# Reading a minibinder interface on an aldehyde dehydrogenase

The target is an aldehyde dehydrogenase from Bryobacterales, possibly a single domain of it.

Target sequence: MALETKEVISTLNDLIETCKDGGEGFRTAAEHVSSPITKSLFSEFSSQRSKFASELQVEVTRLGGEAQKSGSISGAAHRGWLDLKSAVTKGDDSAIVAEAERGEDNAKKHYREAVSKDLPTEVRSIVERQARSVQEAHDKVRSLEVKTSHGGATTY

Starting binder: SFSEEEIARAAPAFAILLYERLEAGEKTRSAEEIAREIYEEHKGNELFIEGMKEIAKYLKERGEETGDEAYKKLAKILFNVLN

Co-folded model of the target and the binder:
């Protein structure tokens, strides 16, 4: 049993919003991290989320809907926190990486919710592929969090 | 009167609280209801309120730079609550 078209459009627009938030979130984080490797990785993930948003916008338009063009209100608040906290802490990479992981936890939640719905086959295929990439990005960010948490101190 | 540094340190506390409550109440309460709730809880803390003003200013400026409506909408909400 498939969702009605307007419900499919609503689901895809939620993911577009999530991807817009993720793209802006990774771009903001990349601006503040000092590690060139982390900056490059976050820039790559920002571009990936922009691509995902574009893919979903094509599907919304194909279905006759109006594609979401912006991120969320809550994402704007989160980026306000990140920008202002980073200005005070000045290049504390571990704090920035931790907040990138928090944002990725949110993205995973939204993709999990979308996959749980009875999406049409073509749309489902796109969403499932994107969900796997979101999980991979989360795992890489998580790996960086562990490294940056140990990099500032000598502990046993 | 608070220094710019003191306000800058206070602003993140409001921003993260707002974000967490927006995420928790996203289907049941409007952003204005949540922002007003936070204001009422903290209105006796002048430094916290200055932090809220700093976030509102940041969002307005970011909205102008990016054109992203989410920043503009949230900034308008915060200015209304602080008015």
């Amino acid at each position: 049993m498939a969702l009605e078209t307007k419900e499919v459009i609503s689901t895809l627009n939620d993911l577009i919003e999530t991807c817009k938030d993720g793209g802006e979130g990774f771009r903001t984080a990349a601006e503040h991290v000092s590690s060139p490797i982390t900056k490059s990785l976050f820039s790559e993930f920002s571009s990936q989320r922009s691509k995902f948003a574009s893919e979903l916008q094509v599907e919304v338009t194909r279905l006759g809907g109006e594609a979401q063009k912006s991120g969320s209100i809550s994402g704007a608040a989160h980026r306000g926190w990140l920008d202002l906290k980073s200005a005070v802490t000045k290049g504390d990479d571990s704090a920035i990486v931790a907040e990138a992981e928090r944002g990725e936890d949110n993205a995973k939640k939204h993709y999990r919710e979308a996959v749980s719905k009875d999406l049409p086959t073509e749309v489902r295929s796109i969403v499932e592929r994107q969900a796997r990439s979101v999980q991979e990005a989360h795992d890489k960010v998580r790996s960086l969090e562990v490294k940056t948490s140990h990099g500032g101190a000598t502990t046993y | 009167s608070f220094s710019e540094e003191e306000i800058a340190r206070a602003a993140p506390a409001f921003a993260i609280l707002l974000y967490e409550r927006l995420e928790a109440g996203e289907k049941t309460r409007s952003a204005e209801e949540i922002a007003r709730e936070i204001y009422e809880e903290h209105k006796g803390n002048e430094l916290f309120i200055e932090g809220m003003k700093e976030i509102a200013k940041y969002l307005k400026e970011r909205g102008e730079e990016t054109g992203d409506e989410a920043y503009k909408k949230l900034a308008k909400i915060l200015f209304n609550v602080l008015n």

Every structure here is modelled, and every effect on binding is a computed judgement of that model, not a measurement.

## 1. Y19S/L22V/Y71S

What happens when three side chains shrink, two on the binder's first helix and one on its fourth?

Result: The mutant is predicted to bind far worse than the starting design, which remains the incumbent. Binder Tyr19 had covered target Ser74, Ala77 and His78, binder Leu22 lay against target Ile73 and Ser74, and binder Tyr71 hydrogen-bonded to target Arg79. No reliable pose emerges, perhaps because so much contact surface goes at once.

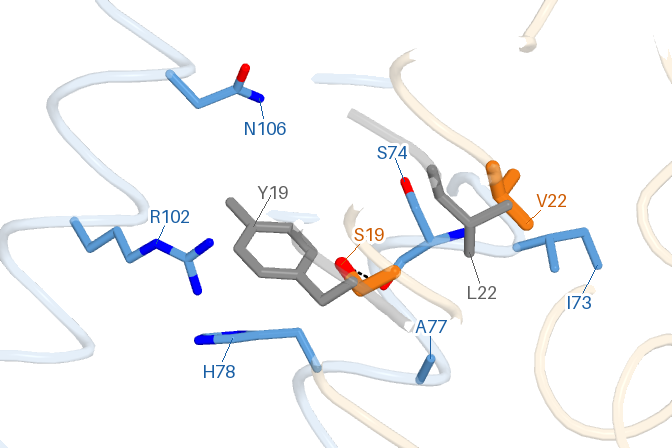
Y19S and L22V near target Ile73, Ser74, Ala77 and His78, with old side chains gray, new ones orange and target residues blue. Here and below, any dashes link polar atoms that lie close in one sampled model; the discussion ignores those that don't recur across predictions.

## 2. I16Y/Y58R

What if the first helix gains a tyrosine while the third trades one for arginine?

Result: Predicted binding improves, and this mutant becomes the incumbent. Binder Tyr16 meets target Trp81, as isoleucine did, but offers an aromatic face. Binder Arg58 gives up the tyrosine's hydrogen bond to target Asp83 and only grazes the surface, while binder Arg62 gains a salt bridge to that aspartate. Either change could be responsible.

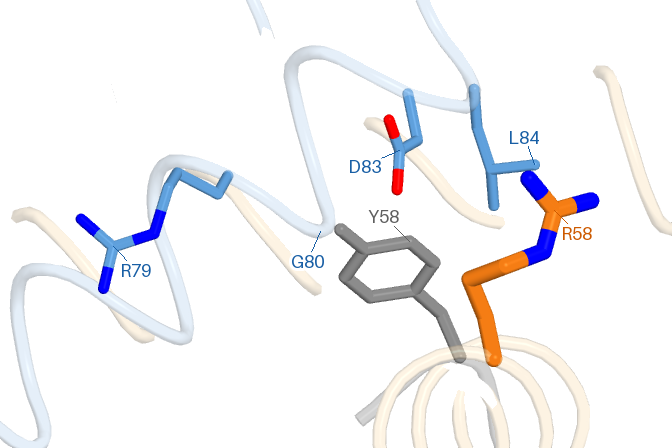
Y58R beside target Arg79, Gly80, Asp83 and Leu84.

## 3. A15V/Y16I/D68Q

How do two branched residues in the first helix fare alongside a glutamine in the loop before the fourth?

Result: This mutant is expected to bind far worse and has no dependable pose. Binder Ala15 and Tyr16 both touched target Trp81, and binder Asp68 hydrogen-bonded to the backbone of target Gly71. Since the starting design docked with Ile16, crowding by valine or loss of the aspartate seems likelier to have upset the pose.

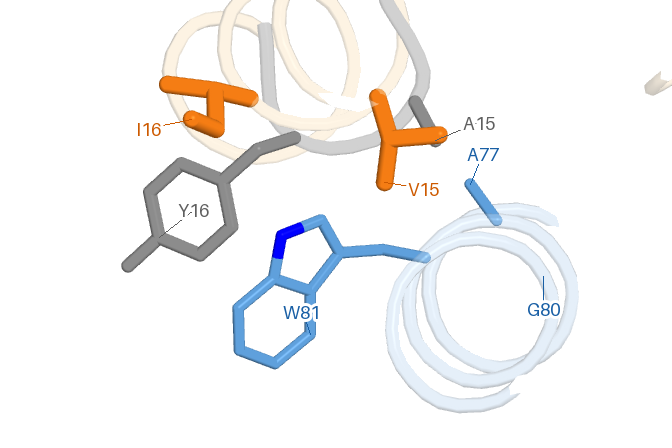
A15V and Y16I, overlaid on the earlier pose, near target Ala77, Gly80 and Trp81.

## 4. Y19L/A70S/Y71K

Can leucine in the first helix and lysine in the fourth replace tyrosines, with a serine added beside the lysine?

Result: The prediction is for much worse binding. Binder Leu19 reaches target Trp81 but loses target Ser74 and the hydrogen bond to target Arg102. Binder Ser70 hydrogen-bonds to target Arg79, while binder Lys71 pairs with target Asp83 but brings its positive charge close to that arginine. Binder residues 12, 15 and 18 also lose contacts, suggesting that the first helix sits less snugly.

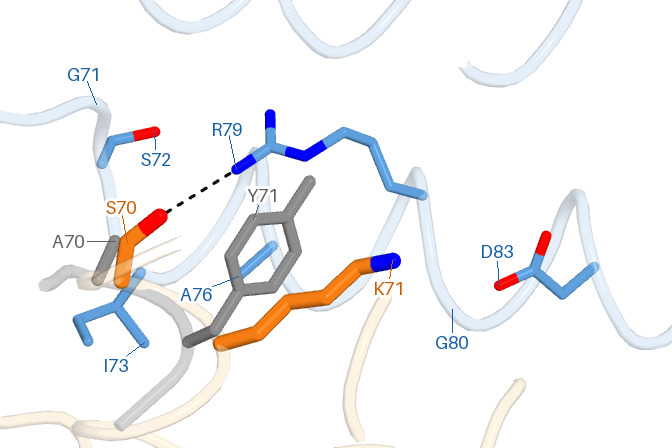
Y71K and A70S near target Ala76, Arg79 and Asp83.

## 5. A15I/D68N/L74W

What follows from enlarging residues in the first and fourth helices and neutralizing a loop aspartate?

Result: Modelled binding is far worse, with no trustworthy pose. Binder Leu74 had fitted against target Ile73, Ala76 and Ala77, where tryptophan may be too bulky. Isoleucine could likewise crowd target Trp81, and the change to binder Asp68 cannot be excluded.

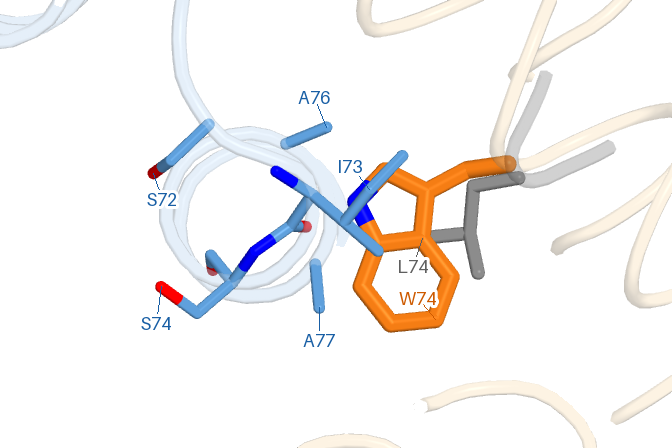
L74W, overlaid on the earlier pose, by target Ile73, Ala76 and Ala77.

## 6. A15S/Y71M

What about serine in the first helix with methionine in the fourth?

Result: Predicted binding is about the same, so the incumbent stays. Binder Ser15 keeps alanine's contact with target Trp81. Binder Met71 loses the tyrosine's hydrogen bonds to target Glu24 and Arg79 but still rests against target Ala76 and Arg79. Nonpolar contact may be enough here.

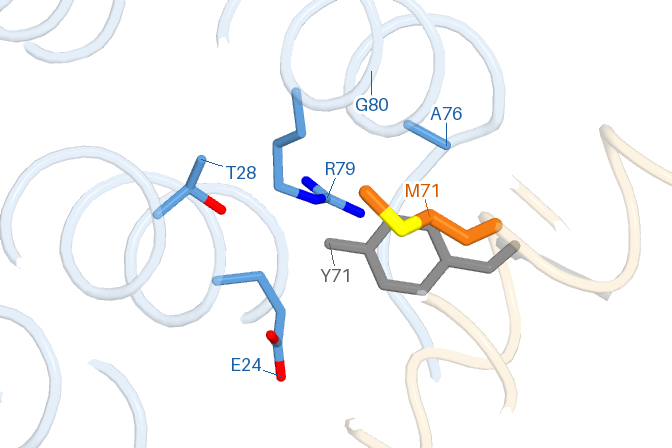
Y71M among target Glu24, Ala76 and Arg79.

## 7. E54V/L59H/A70Y

How does the binder respond to two changes in its third helix and a tyrosine in its fourth?

Result: It is predicted to bind far worse, and its placement becomes uncertain. Binder Glu54 had only brushed target Leu84, binder Leu59 target Ala76 and Gly80, and binder Ala70 the stretch around target Ser72. Light contact need not mean spare room: tyrosine may collide there, or polar histidine may disturb the binder's own packing.

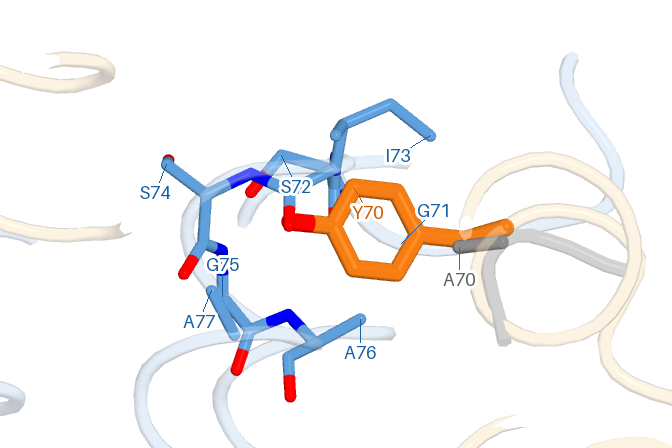
A70Y, overlaid on the earlier pose, near target Gly71, Ser72, Ile73 and Ala76.

## 8. Y19S/L22I/A70T

What do serine and isoleucine in the first helix do together with threonine in the fourth?

Result: Computed binding is much worse. Binder Ser19 hydrogen-bonds to target His78 and the backbone of target Ser74, but no longer covers target Ala77. Binder Ile22 keeps leucine's partners, and binder Thr70 hydrogen-bonds to target Ser70. The new bonds may be poor compensation for a lost ring.

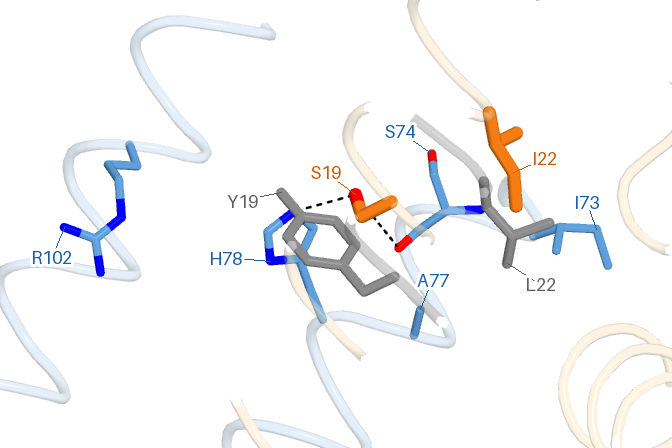
Y19S and L22I beside target Ile73, Ser74, Ala77 and His78.

## 9. R9Y/L18M

What if the first helix takes a tyrosine near its start and a methionine farther along?

Result: The mutant is predicted to bind far worse. Binder Tyr9 settles against target Val88, which arginine scarcely reached, and binder Met18 retains contact with target Ala77. Binder Arg62 loses its contact with target Thr28, but these differences do not explain so large a drop.

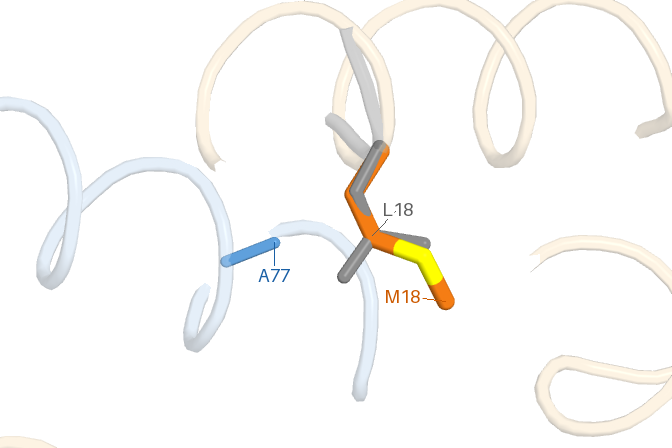
L18M next to target Ala77.

## 10. P12F/L18V/E23Y

How does the first helix fare with two new rings and a shorter branched residue?

Result: Far worse binding is expected, and no pose is convincing. Binder Pro12 had met target Leu84 and Lys85, binder Leu18 target Ala77, and binder Glu23 had hydrogen-bonded to target Ser74. The rings may be too large, or valine too short.

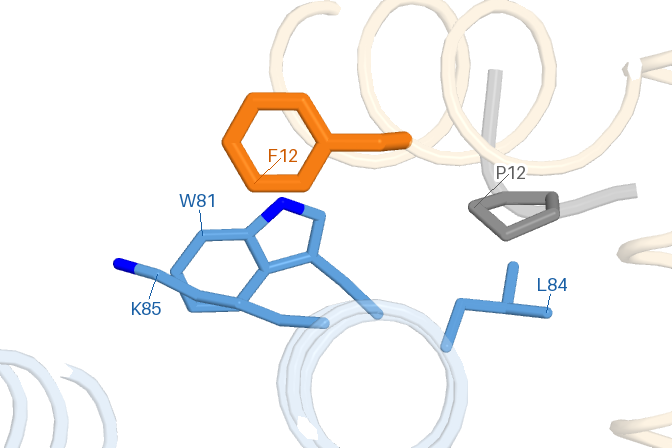
P12F near target Trp81, Leu84 and Lys85.

## 11. A24E/A31P/Y71M

What comes of glutamate in the first helix, proline in the second and methionine in the fourth?

Result: This combination is predicted to bind better and becomes the incumbent. Binder Glu24, like the alanine, makes no lasting target contact. Binder Pro31 sits against target Ile73, which alanine only skimmed, and binder Met71 again meets target Ala76 and Arg79. Binder Glu26 takes over from binder Glu23 in hydrogen-bonding to target Ser74. Methionine brought no gain in mutant 6, so the other changes may contribute, though none is isolated.

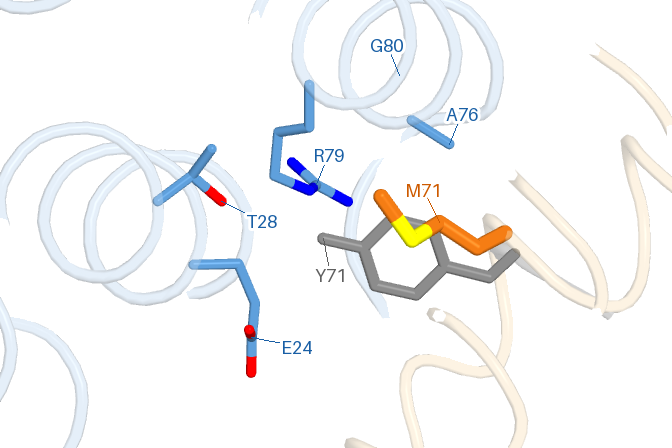
Y71M with target Glu24, Thr28, Ala76 and Arg79.

## 12. Y19N/D68N

Can asparagine serve both in the first helix and in the loop before the fourth?

Result: Predicted binding falls sharply, leaving no reliable pose. Binder Tyr19 had spanned target Ser74, Ala77 and His78, while binder Asp68, though near target Glu24, formed a salt bridge with target Arg79. Asparagine supplies neither the broad ring nor the charge, and either loss could matter.

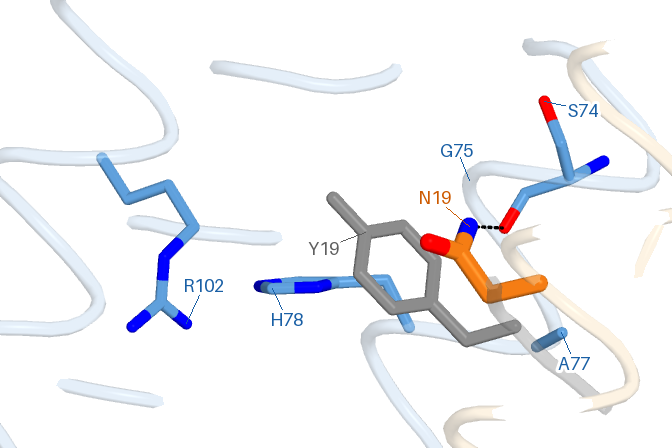
Y19N near target Ser74, Ala77, His78 and Arg102.

## 13. Y19L/E23T/E26H

What if leucine and threonine enter the first helix, and histidine the loop after it?

Result: The mutant is modelled as binding worse. Binder Leu19 again trades target Ser74 and Arg102 for Trp81, and binder Thr23, like the glutamate, hardly reaches the target. Binder His26 loses the hydrogen bonds to target Ser74 that glutamate made. Releasing that serine from two sides plausibly contributes.

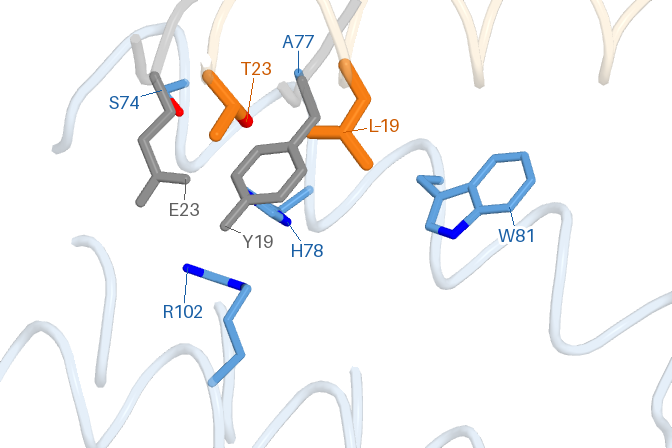
Y19L and E23T beside target Ser74, Ala77, His78 and Trp81.

## 14. Y16I/R58Y/M71Y

What happens when three positions, in the first, third and fourth helices, return to their starting residues?

Result: The reversion is predicted to bind far worse. Binder Tyr58 regains its hydrogen bond to target Asp83, and binder Tyr71 its bonds to target Glu24 and Arg79. However, binder Ile16 offers target Trp81 no ring, and binder Asp68 loses its salt bridge to target Arg79. As in mutant 8, added hydrogen bonds do not guarantee a better prediction.

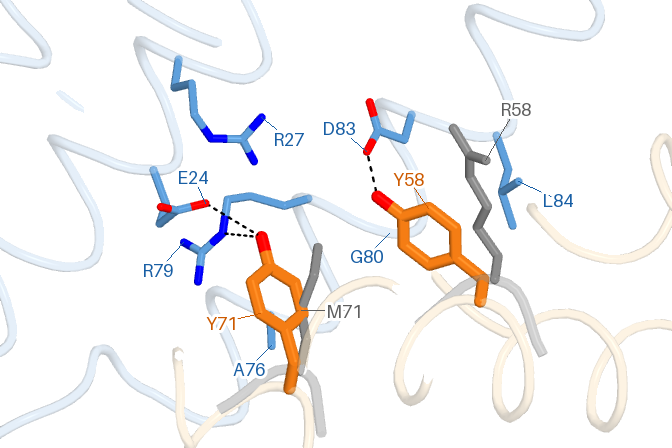
M71Y and R58Y near target Glu24, Arg79, Asp83 and Leu84.

## 15. A70F/M71F

How do two adjacent phenylalanines fare in the fourth helix?

Result: Expected binding is much worse, with no credible pose. Binder Met71 had touched target Ala76 and Arg79, and that position has accommodated a ring before. Suspicion therefore falls more on binder position 70, where alanine lay lightly along target residues 70 to 73 and a ring may not fit.

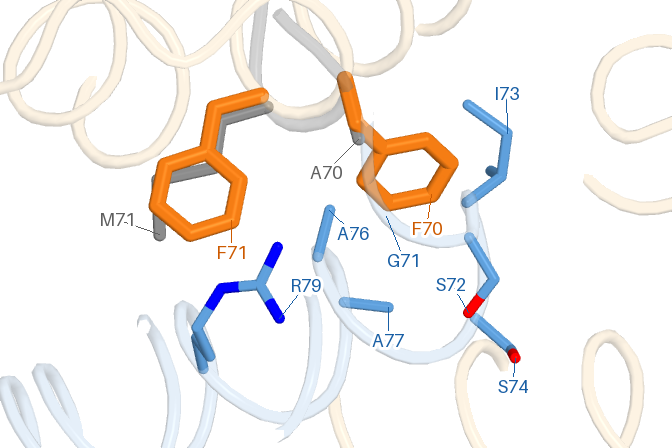
M71F and A70F, overlaid on the earlier pose, by target Ser72, Ile73, Ala76 and Arg79.

## 16. P31S/R58L

What about serine in the second helix and leucine in the third?

Result: The prediction is essentially unchanged, and the incumbent stays. Binder Ser31 keeps the contact with target Ile73, while binder Leu58 touches target Asp83 as well as Leu84. Unless the effects cancel, neither the proline nor the arginine's charge seems essential.

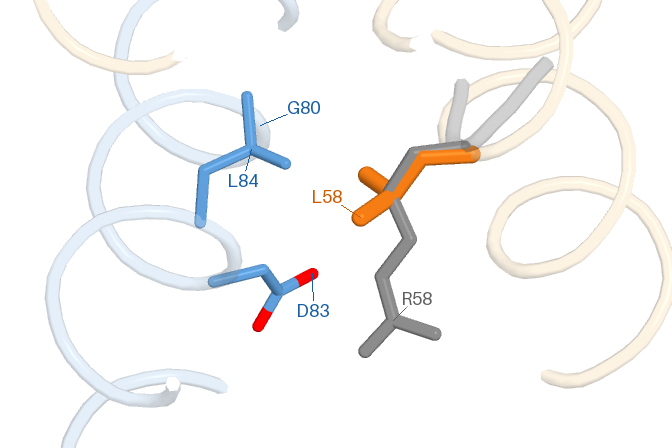
R58L beside target Gly80, Asp83 and Leu84.

## 17. P12L/A15S/Y19F

What do leucine, serine and phenylalanine do along one face of the first helix?

Result: Binding is predicted to be better, making this the incumbent. Binder Leu12 adds target Trp81 to proline's partners, Leu84 and Lys85, and binder Ser15 stays against that tryptophan. Binder Phe19 loses the hydrogen bond to target Arg102 but still covers target Ser74, Ala77 and His78, suggesting that the ring matters more than the hydroxyl. Leucine's wider contact may help, though the three changes share the credit.

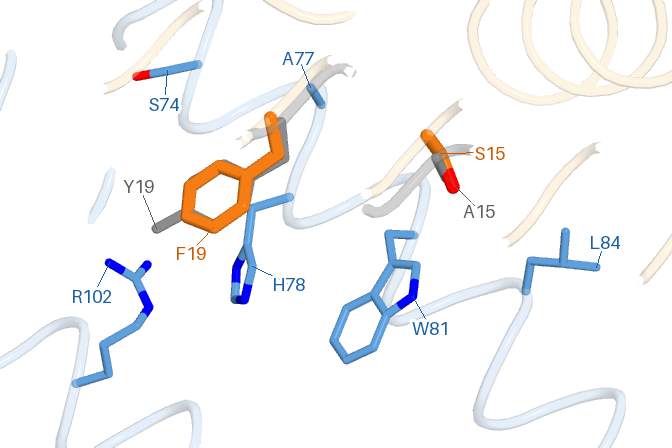
Y19F and A15S near target Ser74, Ala77, His78 and Trp81.

## What this target wants from a binder

The best design is mutant 17, which carries P12L/A15S/I16Y/Y19F/A24E/A31P/Y58R/Y71M and is predicted to bind far better than the start.

Final binder: SFSEEEIARAALAFSYLLFERLEEGEKTRSPEEIAREIYEEHKGNELFIEGMKEIAKRLKERGEETGDEAMKKLAKILFNVLN

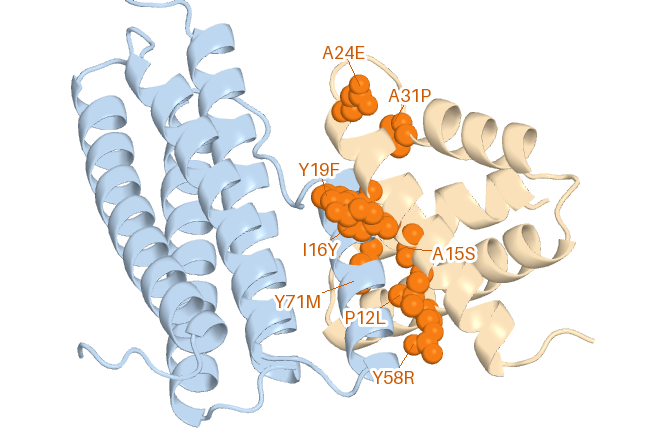
The whole final complex, with the target pale blue, the binder pale orange and side chains that differ from the start as orange spheres.

The predictions favor largely nonpolar coverage of the target helix running from Ile73 to Lys85. Around target Trp81, they favor leucine at binder position 12, a small alanine or serine at 15 and tyrosine at 16. Binder position 19 does best with an aromatic ring across target Ser74, Ala77 and His78. Binder leucines 18, 22 and 74 cover target Ile73 and Ala77 between them, and methionine at binder position 71 suits target Ala76 and Arg79.

Polar contacts border this patch: binder Glu26 with target Ser74, binder Lys27 with target Asp14 and Glu17, binder Arg62 with target Glu31 and Asp83, and binder Asp68 with target Arg79. Binder positions 31 and 58 appear more forgiving.

In the binder, the predictions argue against branched residues at 15, losing the ring at 19, neutralizing Asp68, enlarging Ala70 and placing tryptophan at 74. Each was tried only alongside other changes, so these warnings are inferences.